# Mutating a nanobody against a DUF4325 domain-containing protein

The target is a DUF4325 domain-containing protein from unclassified Bdellovibrionales.

Target sequence: MKILMMNKYGSVLTGREFGKDTMEKIARNIEYPVCLDFLGVNSLGSSFADEVIIPIAKNQQNKITVQNVKTAVWDCLQDVATDGGIEIDRSIT

Starting nanobody, numbered sequentially along the chain: QVQLVETGGGSVQAGDSLTLSCAASERIPRLFALGWYRQVPGKEREPVAALIVSDGSTNYADSVEGRFTISRDNAKNTMYLRMSSLKPEDTAVYYCAAYEPEDELFVTEYWGQGTQVTVSS

This is the structural model for those sequences.
Amino acid sequence: MKILMMNKYGSVLTGREFGKDTMEKIARNIEYPVCLDFLGVNSLGSSFADEVIIPIAKNQQNKITVQNVKTAVWDCLQDVATDGGIEIDRSIT
Amino acid sequence: QVQLVETGGGSVQAGDSLTLSCAASERIPRLFALGWYRQVPGKEREPVAALIVSDGSTNYADSVEGRFTISRDNAKNTMYLRMSSLKPEDTAVYYCAAYEPEDELFVTEYWGQGTQVTVSS
Repeated sequence: MKILMMNKYGSVLTGREFGKDTMEKIARNIEYPVCLDFLGVNSLGSSFADEVIIPIAKNQQNKITVQNVKTAVWDCLQDVATDGGIEIDRSIT
Repeated sequence: QVQLVETGGGSVQAGDSLTLSCAASERIPRLFALGWYRQVPGKEREPVAALIVSDGSTNYADSVEGRFTISRDNAKNTMYLRMSSLKPEDTAVYYCAAYEPEDELFVTEYWGQGTQVTVSS
């Protein structure tokens, strides 16, 4: 499973337009399945997650693994996963 | 091939301090991040601390924040985890990891073999 480091895009990942721009960059070279690593990410917005996490999960059977998530980031991811109908696991590497 | 070796584990009493070391067998020319993880038998491995190399920023699990400190010595290819105010709940095998860019999106992980920390009440 390939590991994508989300901190590459910043420590604060918020905003729908930023999410769309970020996903466009990711989509050029992504290989599935991927695990998303949130090391150094302090804040995650639901609009950003809608535009990035949901499309990624849909390309891997509606499942996604995340790691190194702070409590606030994890809470956001769980809410987005529930609303978007995807399975999300917080796991070790 | 790069190998990571953890040292500094052992048995201590609650409230004691320990410092773990993680030495790389050779220099990793380009590092993205370094991390410490721990695992209790029968449970999943969990992240403990991490350091982003480019800006030196750190991240900690809520359960250890304020008690543990990750640091790095570039000259020795070594990273450290200083653990203070240890609790029985900190008993685990501790693993170090290094993250090297593989391409524009992905990283390669290097893992150590682990060192046992046991904290008695």

All structures and binding outcomes here are computed predictions, and none comes from an experiment.

## Round 1

In the model, do the nanobody mutations Ala33Tyr, Ala50Leu and Phe106His tighten or loosen the complex?

Prediction: They loosen it greatly, so the starting design stays.

Phe106, in the binder's CDR3 loop, lies against target Lys2, Ile3, Leu4, Ile30, Glu31 and Val34. Ala50 in CDR2 meets target Leu39, while Ala33 in CDR1 grazes target Met5 and Leu39. The mutant cannot be placed reliably. Histidine may be too polar for its largely hydrophobic patch, but any of the mutations could be responsible.

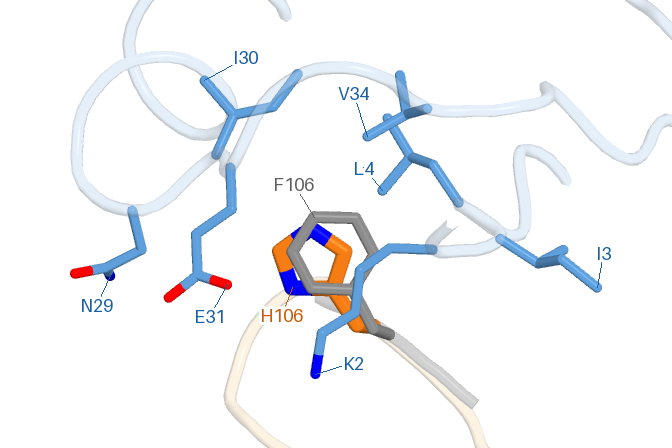
Phe106His beside target Lys2, Ile3, Leu4 and Val34, with the old side chain gray, the new one orange and target residues blue. Each close-up shows one of several predicted models, with close polar atoms joined by dashes; some don't hold up in repeat predictions, and the text doesn't count them.

## Round 2

What is the net effect on binding of Asn59Ile, Tyr99His and Glu104His?

Prediction: A large net loss, and all three are dropped.

Beforehand, binder Asn59 rests against target Lys70, binder Tyr99 brushes target Asp37, Gln67, Asn68 and Thr93, and binder Glu104 has a backbone hydrogen bond with target Lys8. No dependable complex emerges afterward. Removing an acid near a lysine may hurt, though the effects cannot be separated.

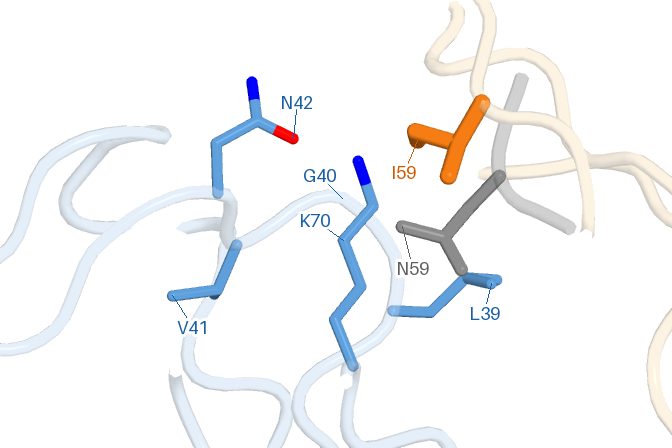
Asn59Ile with target Gly40, Asn42 and Lys70.

## Round 3

Will the target be bound less tightly after Ile52Ser?

Prediction: Yes, far less tightly. Isoleucine stays.

Binder Ile52, in CDR2, sits against target Asn7 and Leu39. With serine, the model finds no convincing binding position. A small polar side chain probably cannot replace isoleucine's hydrophobic contact with the target leucine.

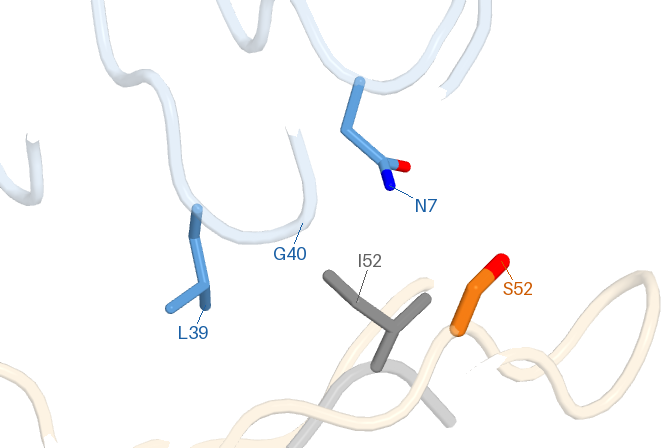
Ile52Ser with target Asn7, Leu39 and Gly40.

## Round 4

Does Glu102Gly tighten or loosen the modelled complex?

Prediction: It loosens the complex greatly and is discarded.

Binder Glu102, in CDR3, forms a salt bridge with target Lys2, while the mutant's contacts are uncertain. Glycine both removes the charge and makes the backbone more flexible, so this round alone cannot show which change matters.

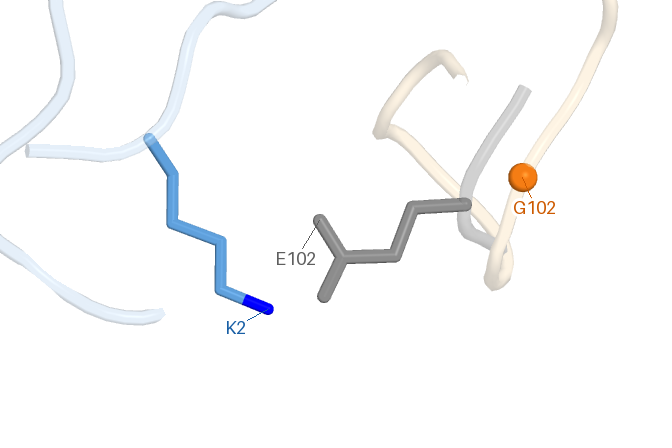
Glu102Gly with target Lys2.

## Round 5

What is the net effect on binding of Ala50Phe?

Prediction: A net loss, so alanine remains.

The methyl group of binder Ala50 touches Leu39 in a target loop. A larger hydrophobic group might seem a natural partner for leucine, yet the variant has no reliable placement. The rigid ring may have the wrong shape or chemistry for this spot.

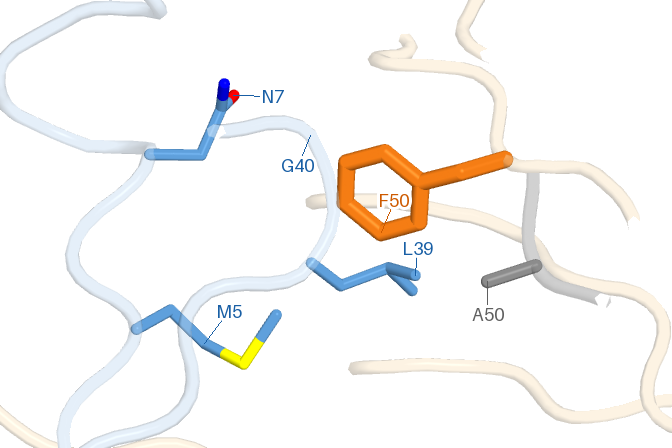
Ala50Phe with target Met5, Asn7, Leu39 and Gly40.

## Round 6

Will the target be held less tightly after Phe106Leu?

Prediction: Yes, much less tightly, and phenylalanine is retained.

The ring of binder Phe106 spans the target's Lys2 to Leu4 strand and nearby Ile30, Glu31 and Val34. Leucine yields no trustworthy complex. Hydrophobicity alone therefore seems insufficient, and the broad, flat ring may be what fits.

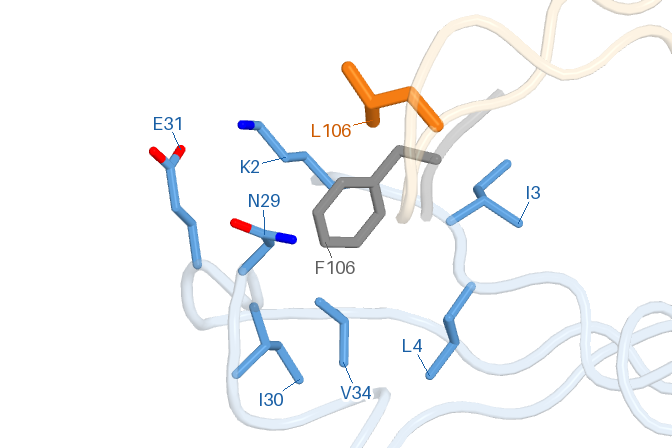
Phe106Leu with target Lys2, Leu4, Ile30 and Val34.

## Round 7

In the model, does Tyr99Arg tighten or loosen the complex?

Prediction: It loosens the complex sharply and is not kept.

Binder Tyr99, in CDR3, only skims target Asp37, Gln67, Asn68 and Thr93. Arginine could in principle pair with the aspartate, but no clear binding arrangement results. Such light original contacts do not explain so large a loss.

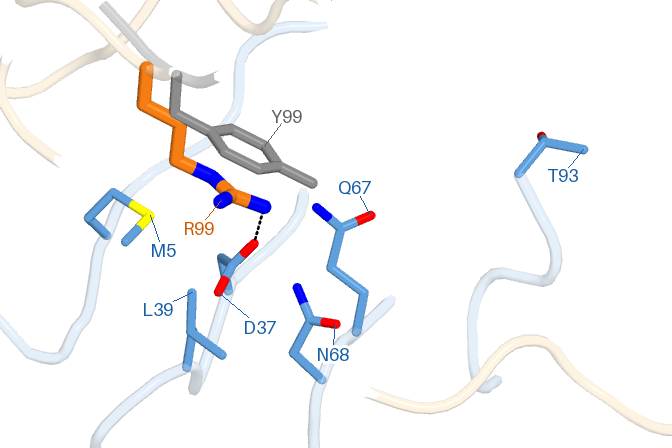
Tyr99Arg with target Asp37, Gln67, Asn68 and Thr93.

## Round 8

What net effect does Glu102Ile have on binding?

Prediction: Essentially none, and the best design so far keeps Glu102.

The salt bridge to target Lys2 disappears, and isoleucine makes no lasting target contact. Elsewhere, binder Phe32 gains contact with target Lys8, and binder Asn59 meets target Gly40 and hydrogen bonds to its backbone. The bridge thus appears replaceable, which suggests that glycine's flexibility contributes to the loss in round 4.

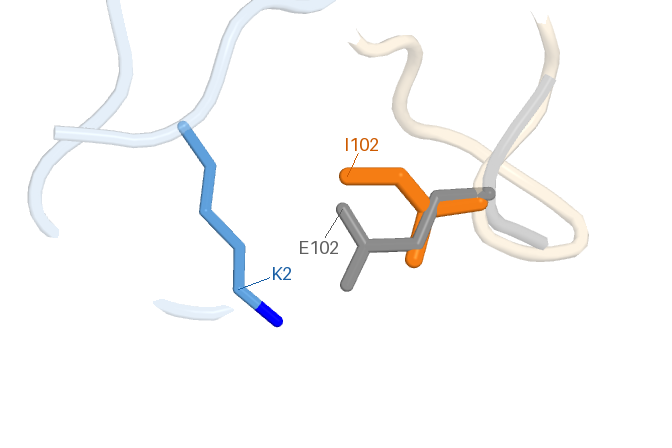
Glu102Ile with target Lys2.

## Round 9

Will the target be bound less tightly after Ala50Arg, Leu105Ile and Glu109Ile?

Prediction: Yes, far less tightly. None is carried forward.

Originally, binder Leu105 nestles against target Ile26, Asn29 and Ile30. Binder Glu109 touches target Ile3 and hydrogen bonds to target Thr93, and binder Ala50 meets target Leu39. The mutant's position is unresolved. Arginine might be repelled by target Lys70, or isoleucine's branching might fit poorly at 105, but neither is tested alone.

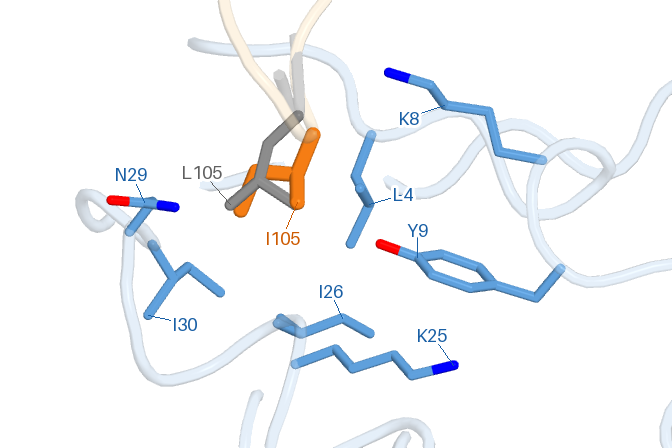
Leu105Ile with target Ile26, Asn29 and Ile30.

## Round 10

Does Val107Ala tighten or loosen the computed complex?

Prediction: It loosens the complex greatly, so valine stays.

Binder Val107, in CDR3, bonds backbone to backbone with target Ile3 and lies against Ile3 and Met5 of that strand. Alanine could still offer the hydrogen bond, yet gives no credible complex. Valine's branched side chain probably matters both for covering these hydrophobic residues and for favoring an extended backbone.

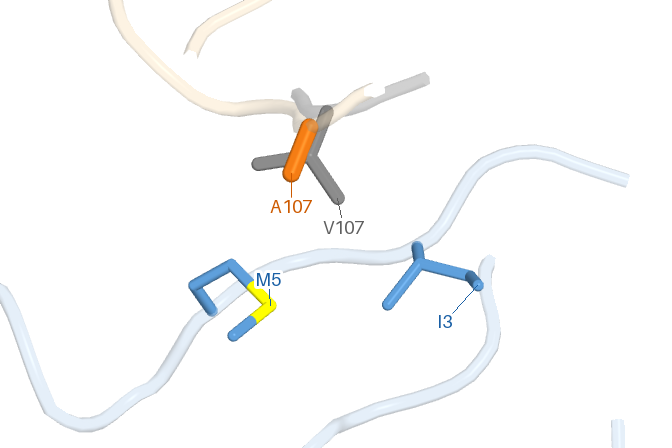
Val107Ala with target Ile3 and Met5.

## Round 11

What is the net effect on binding of Phe32Asn, Ser54Arg and Glu109Gln?

Prediction: A net gain. This variant becomes the best design so far.

In CDR1, Asn32 preserves phenylalanine's contact with target Met5 and adds a hydrogen bond to target Asn7. In CDR2, Arg54 grazes target Lys8, where serine has no persistent contact. In CDR3, Gln109 still touches target Ile3 but gives up the contact and hydrogen bond with target Thr93. The new bond to Asn7 is a plausible benefit, although no single mutation can be credited.

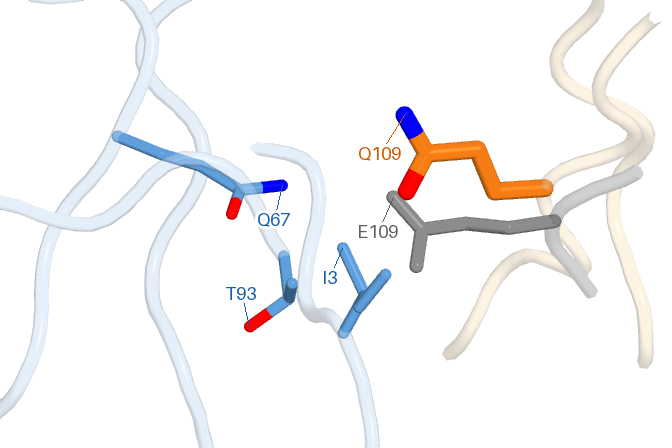
Glu109Gln with target Ile3, Gln67 and Thr93.

## Round 12

Will the target be held less tightly after Pro101Ala?

Prediction: No, far more tightly. The mutation joins the best design so far.

Binder Pro101 has no stable target contact, and alanine merely brushes target Lys8. The larger changes lie further along CDR3: Asp103 gains a backbone hydrogen bond with target Lys8, and binder Leu105 pairs its backbone with that of target Met5 while losing contact with target Leu4. Removing proline's constraint may let the loop align better with the target strand.

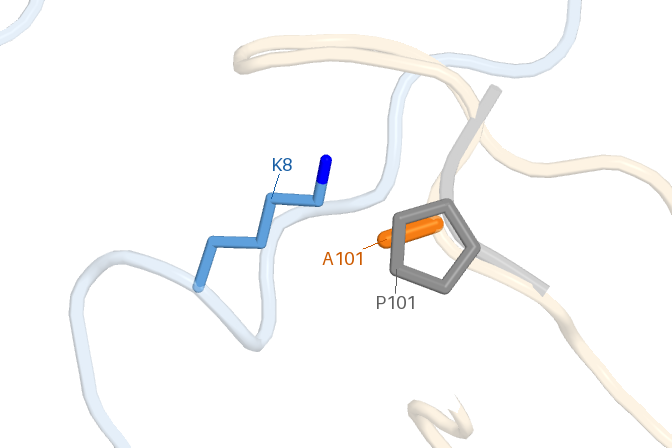
Pro101Ala with target Lys8.

## Round 13

In the model, do Ala50Asn, Ala101Lys and Val107Pro tighten or loosen the complex?

Prediction: They loosen it greatly and are all discarded.

Binder Ala50 contacts target Leu39, binder Ala101 skims target Lys8, and binder Val107 covers target Ile3 and Met5. The mutant has no dependable placement. Proline lacks a backbone amide hydrogen and could break the pairing with target Ile3, while the new lysine could repel target Lys8. The blame cannot be apportioned.

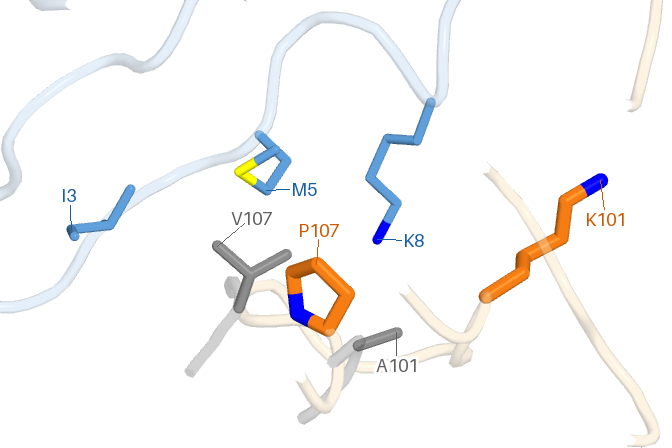
Val107Pro and Ala101Lys with target Ile3, Met5 and Lys8.

## Round 14

What net effect does Asn32Tyr have on binding?

Prediction: A large net loss, so asparagine remains.

Tyrosine keeps asparagine's hydrogen bond to target Asn7, adds one to the backbone of target Lys8 and touches target Met5. Binder Gln109 also gains contact with target Ile3. However, the backbone hydrogen bonds from binder Asp103 to target Lys8 and from binder Leu105 to target Met5 vanish. The bulky ring may win local contacts at the expense of CDR3's fit.

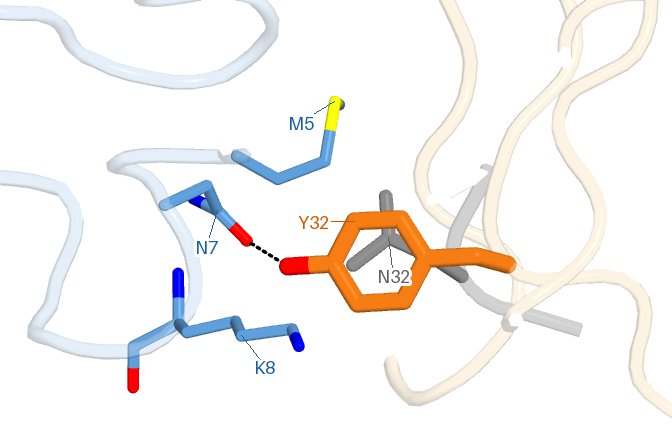
Asn32Tyr with target Met5, Asn7 and Lys8.

## Round 15

Will the target be bound less tightly after Ala50Glu?

Prediction: No, more tightly. The mutation is carried forward.

Glutamate retains alanine's contact with target Leu39, hydrogen bonds to the backbone of target Gly40 and forms a salt bridge with target Lys70. Binder Asn59 also gains contact with that lysine, and binder Glu104 gains a hydrogen bond to target Asn29. Unlike the phenylalanine of round 5, a flexible chain with an acidic tip seems to suit both the leucine and the polar groups beyond it.

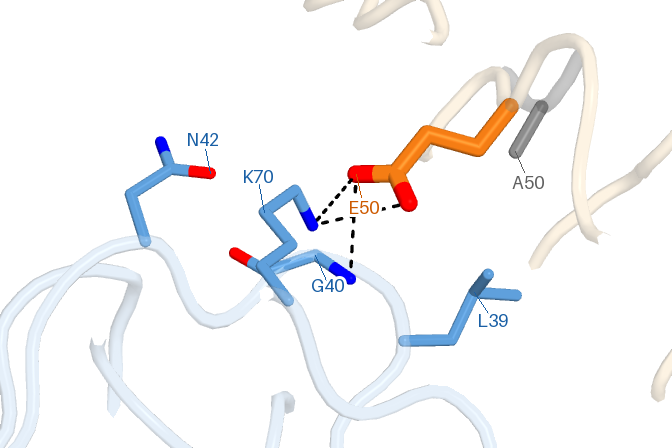
Ala50Glu with target Leu39, Gly40 and Lys70.

## Round 16

With binder Glu50 in place, does Asn32Tyr tighten or loosen the modelled complex?

Prediction: It loosens the complex greatly and is again dropped.

Tyrosine preserves the hydrogen bond to target Asn7 and leans on target Met5 and Asn7. Binder Leu105 and Gln109 gain contact with target Leu4 and Ile3, respectively. Meanwhile CDR2 loses Glu50's salt bridge to target Lys70, Ile52's contact with target Gly40 and Arg54's hydrogen bond to the backbone of target Asn7. The losses differ from round 14, but both results suggest that tyrosine here disturbs the fit elsewhere.

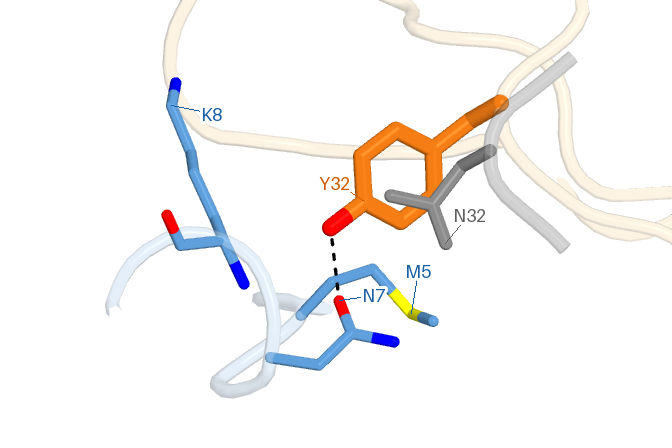
Asn32Tyr beside target Met5, Asn7 and Lys8.

## Round 17

What is the net effect on binding of Phe106Trp?

Prediction: A large net loss, and phenylalanine stays.

In the best design so far, binder Phe106 contacts target Lys2, Ile3, Leu4 and Val34. Tryptophan keeps these and also reaches target Ile30 and Glu31, but the backbone bond between binder Leu105 and target Met5 is lost. The larger ring may nudge CDR3 away from the strand.

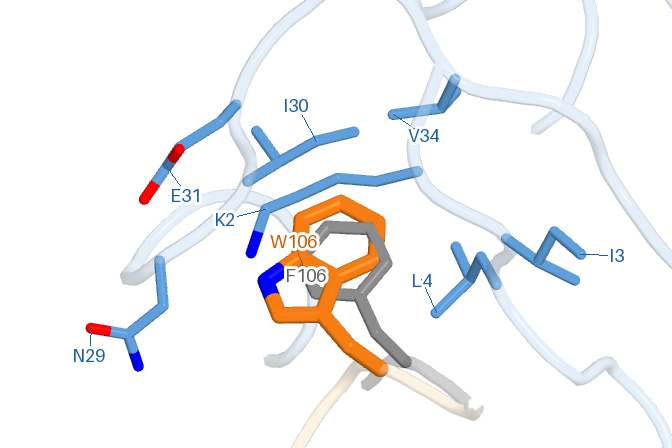
Phe106Trp with target Lys2, Leu4, Ile30, Glu31 and Val34.

## What this target wants from a binder

The best design overall carries Phe32Asn, Ala50Glu, Ser54Arg, Pro101Ala and Glu109Gln. It is predicted to bind far better than the starting nanobody, and its interface is modelled with confidence.

Final sequence: QVQLVETGGGSVQAGDSLTLSCAASERIPRLNALGWYRQVPGKEREPVAELIVRDGSTNYADSVEGRFTISRDNAKNTMYLRMSSLKPEDTAVYYCAAYEAEDELFVTQYWGQGTQVTVSS

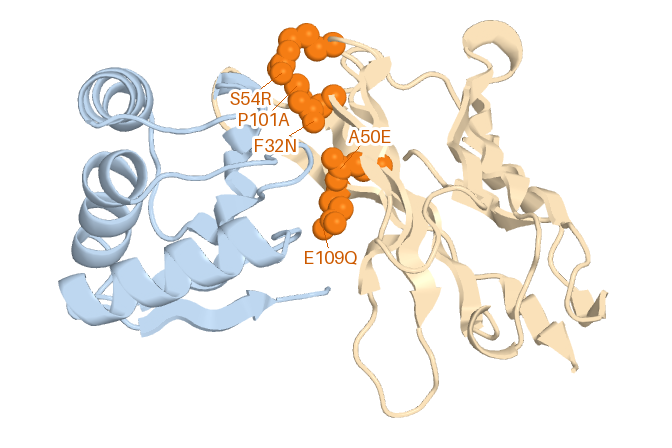
The final complex, with the target pale blue, the binder pale orange and side chains that differ from the start as orange spheres.

The predictions favor a CDR3 that pairs its backbone with the target strand at Ile3 and Met5. Binder Leu105, Phe106 and Val107 supply the hydrophobic contacts there, while binder Asp103 and Glu104 make backbone hydrogen bonds with target Lys8. Alanine at binder position 101 appears to support this arrangement better than proline.

Around target Leu39, they favor hydrophobic isoleucine at binder position 52 and glutamate at 50, which reaches target Lys70. Binder Tyr99 is also worth keeping: it ends up against target Met5 and Leu39 and, like framework Tyr37, hydrogen bonds to target Asn68. At binder position 32, compact, polar asparagine suits target Asn7.

The single binder mutations that the predictions disfavor are tyrosine at 32, phenylalanine at 50, serine at 52, arginine at 99, glycine at 102, leucine or tryptophan at 106, and alanine at 107. Extra local contacts appear to be a poor trade when they cost backbone pairing or the CDR2 interactions.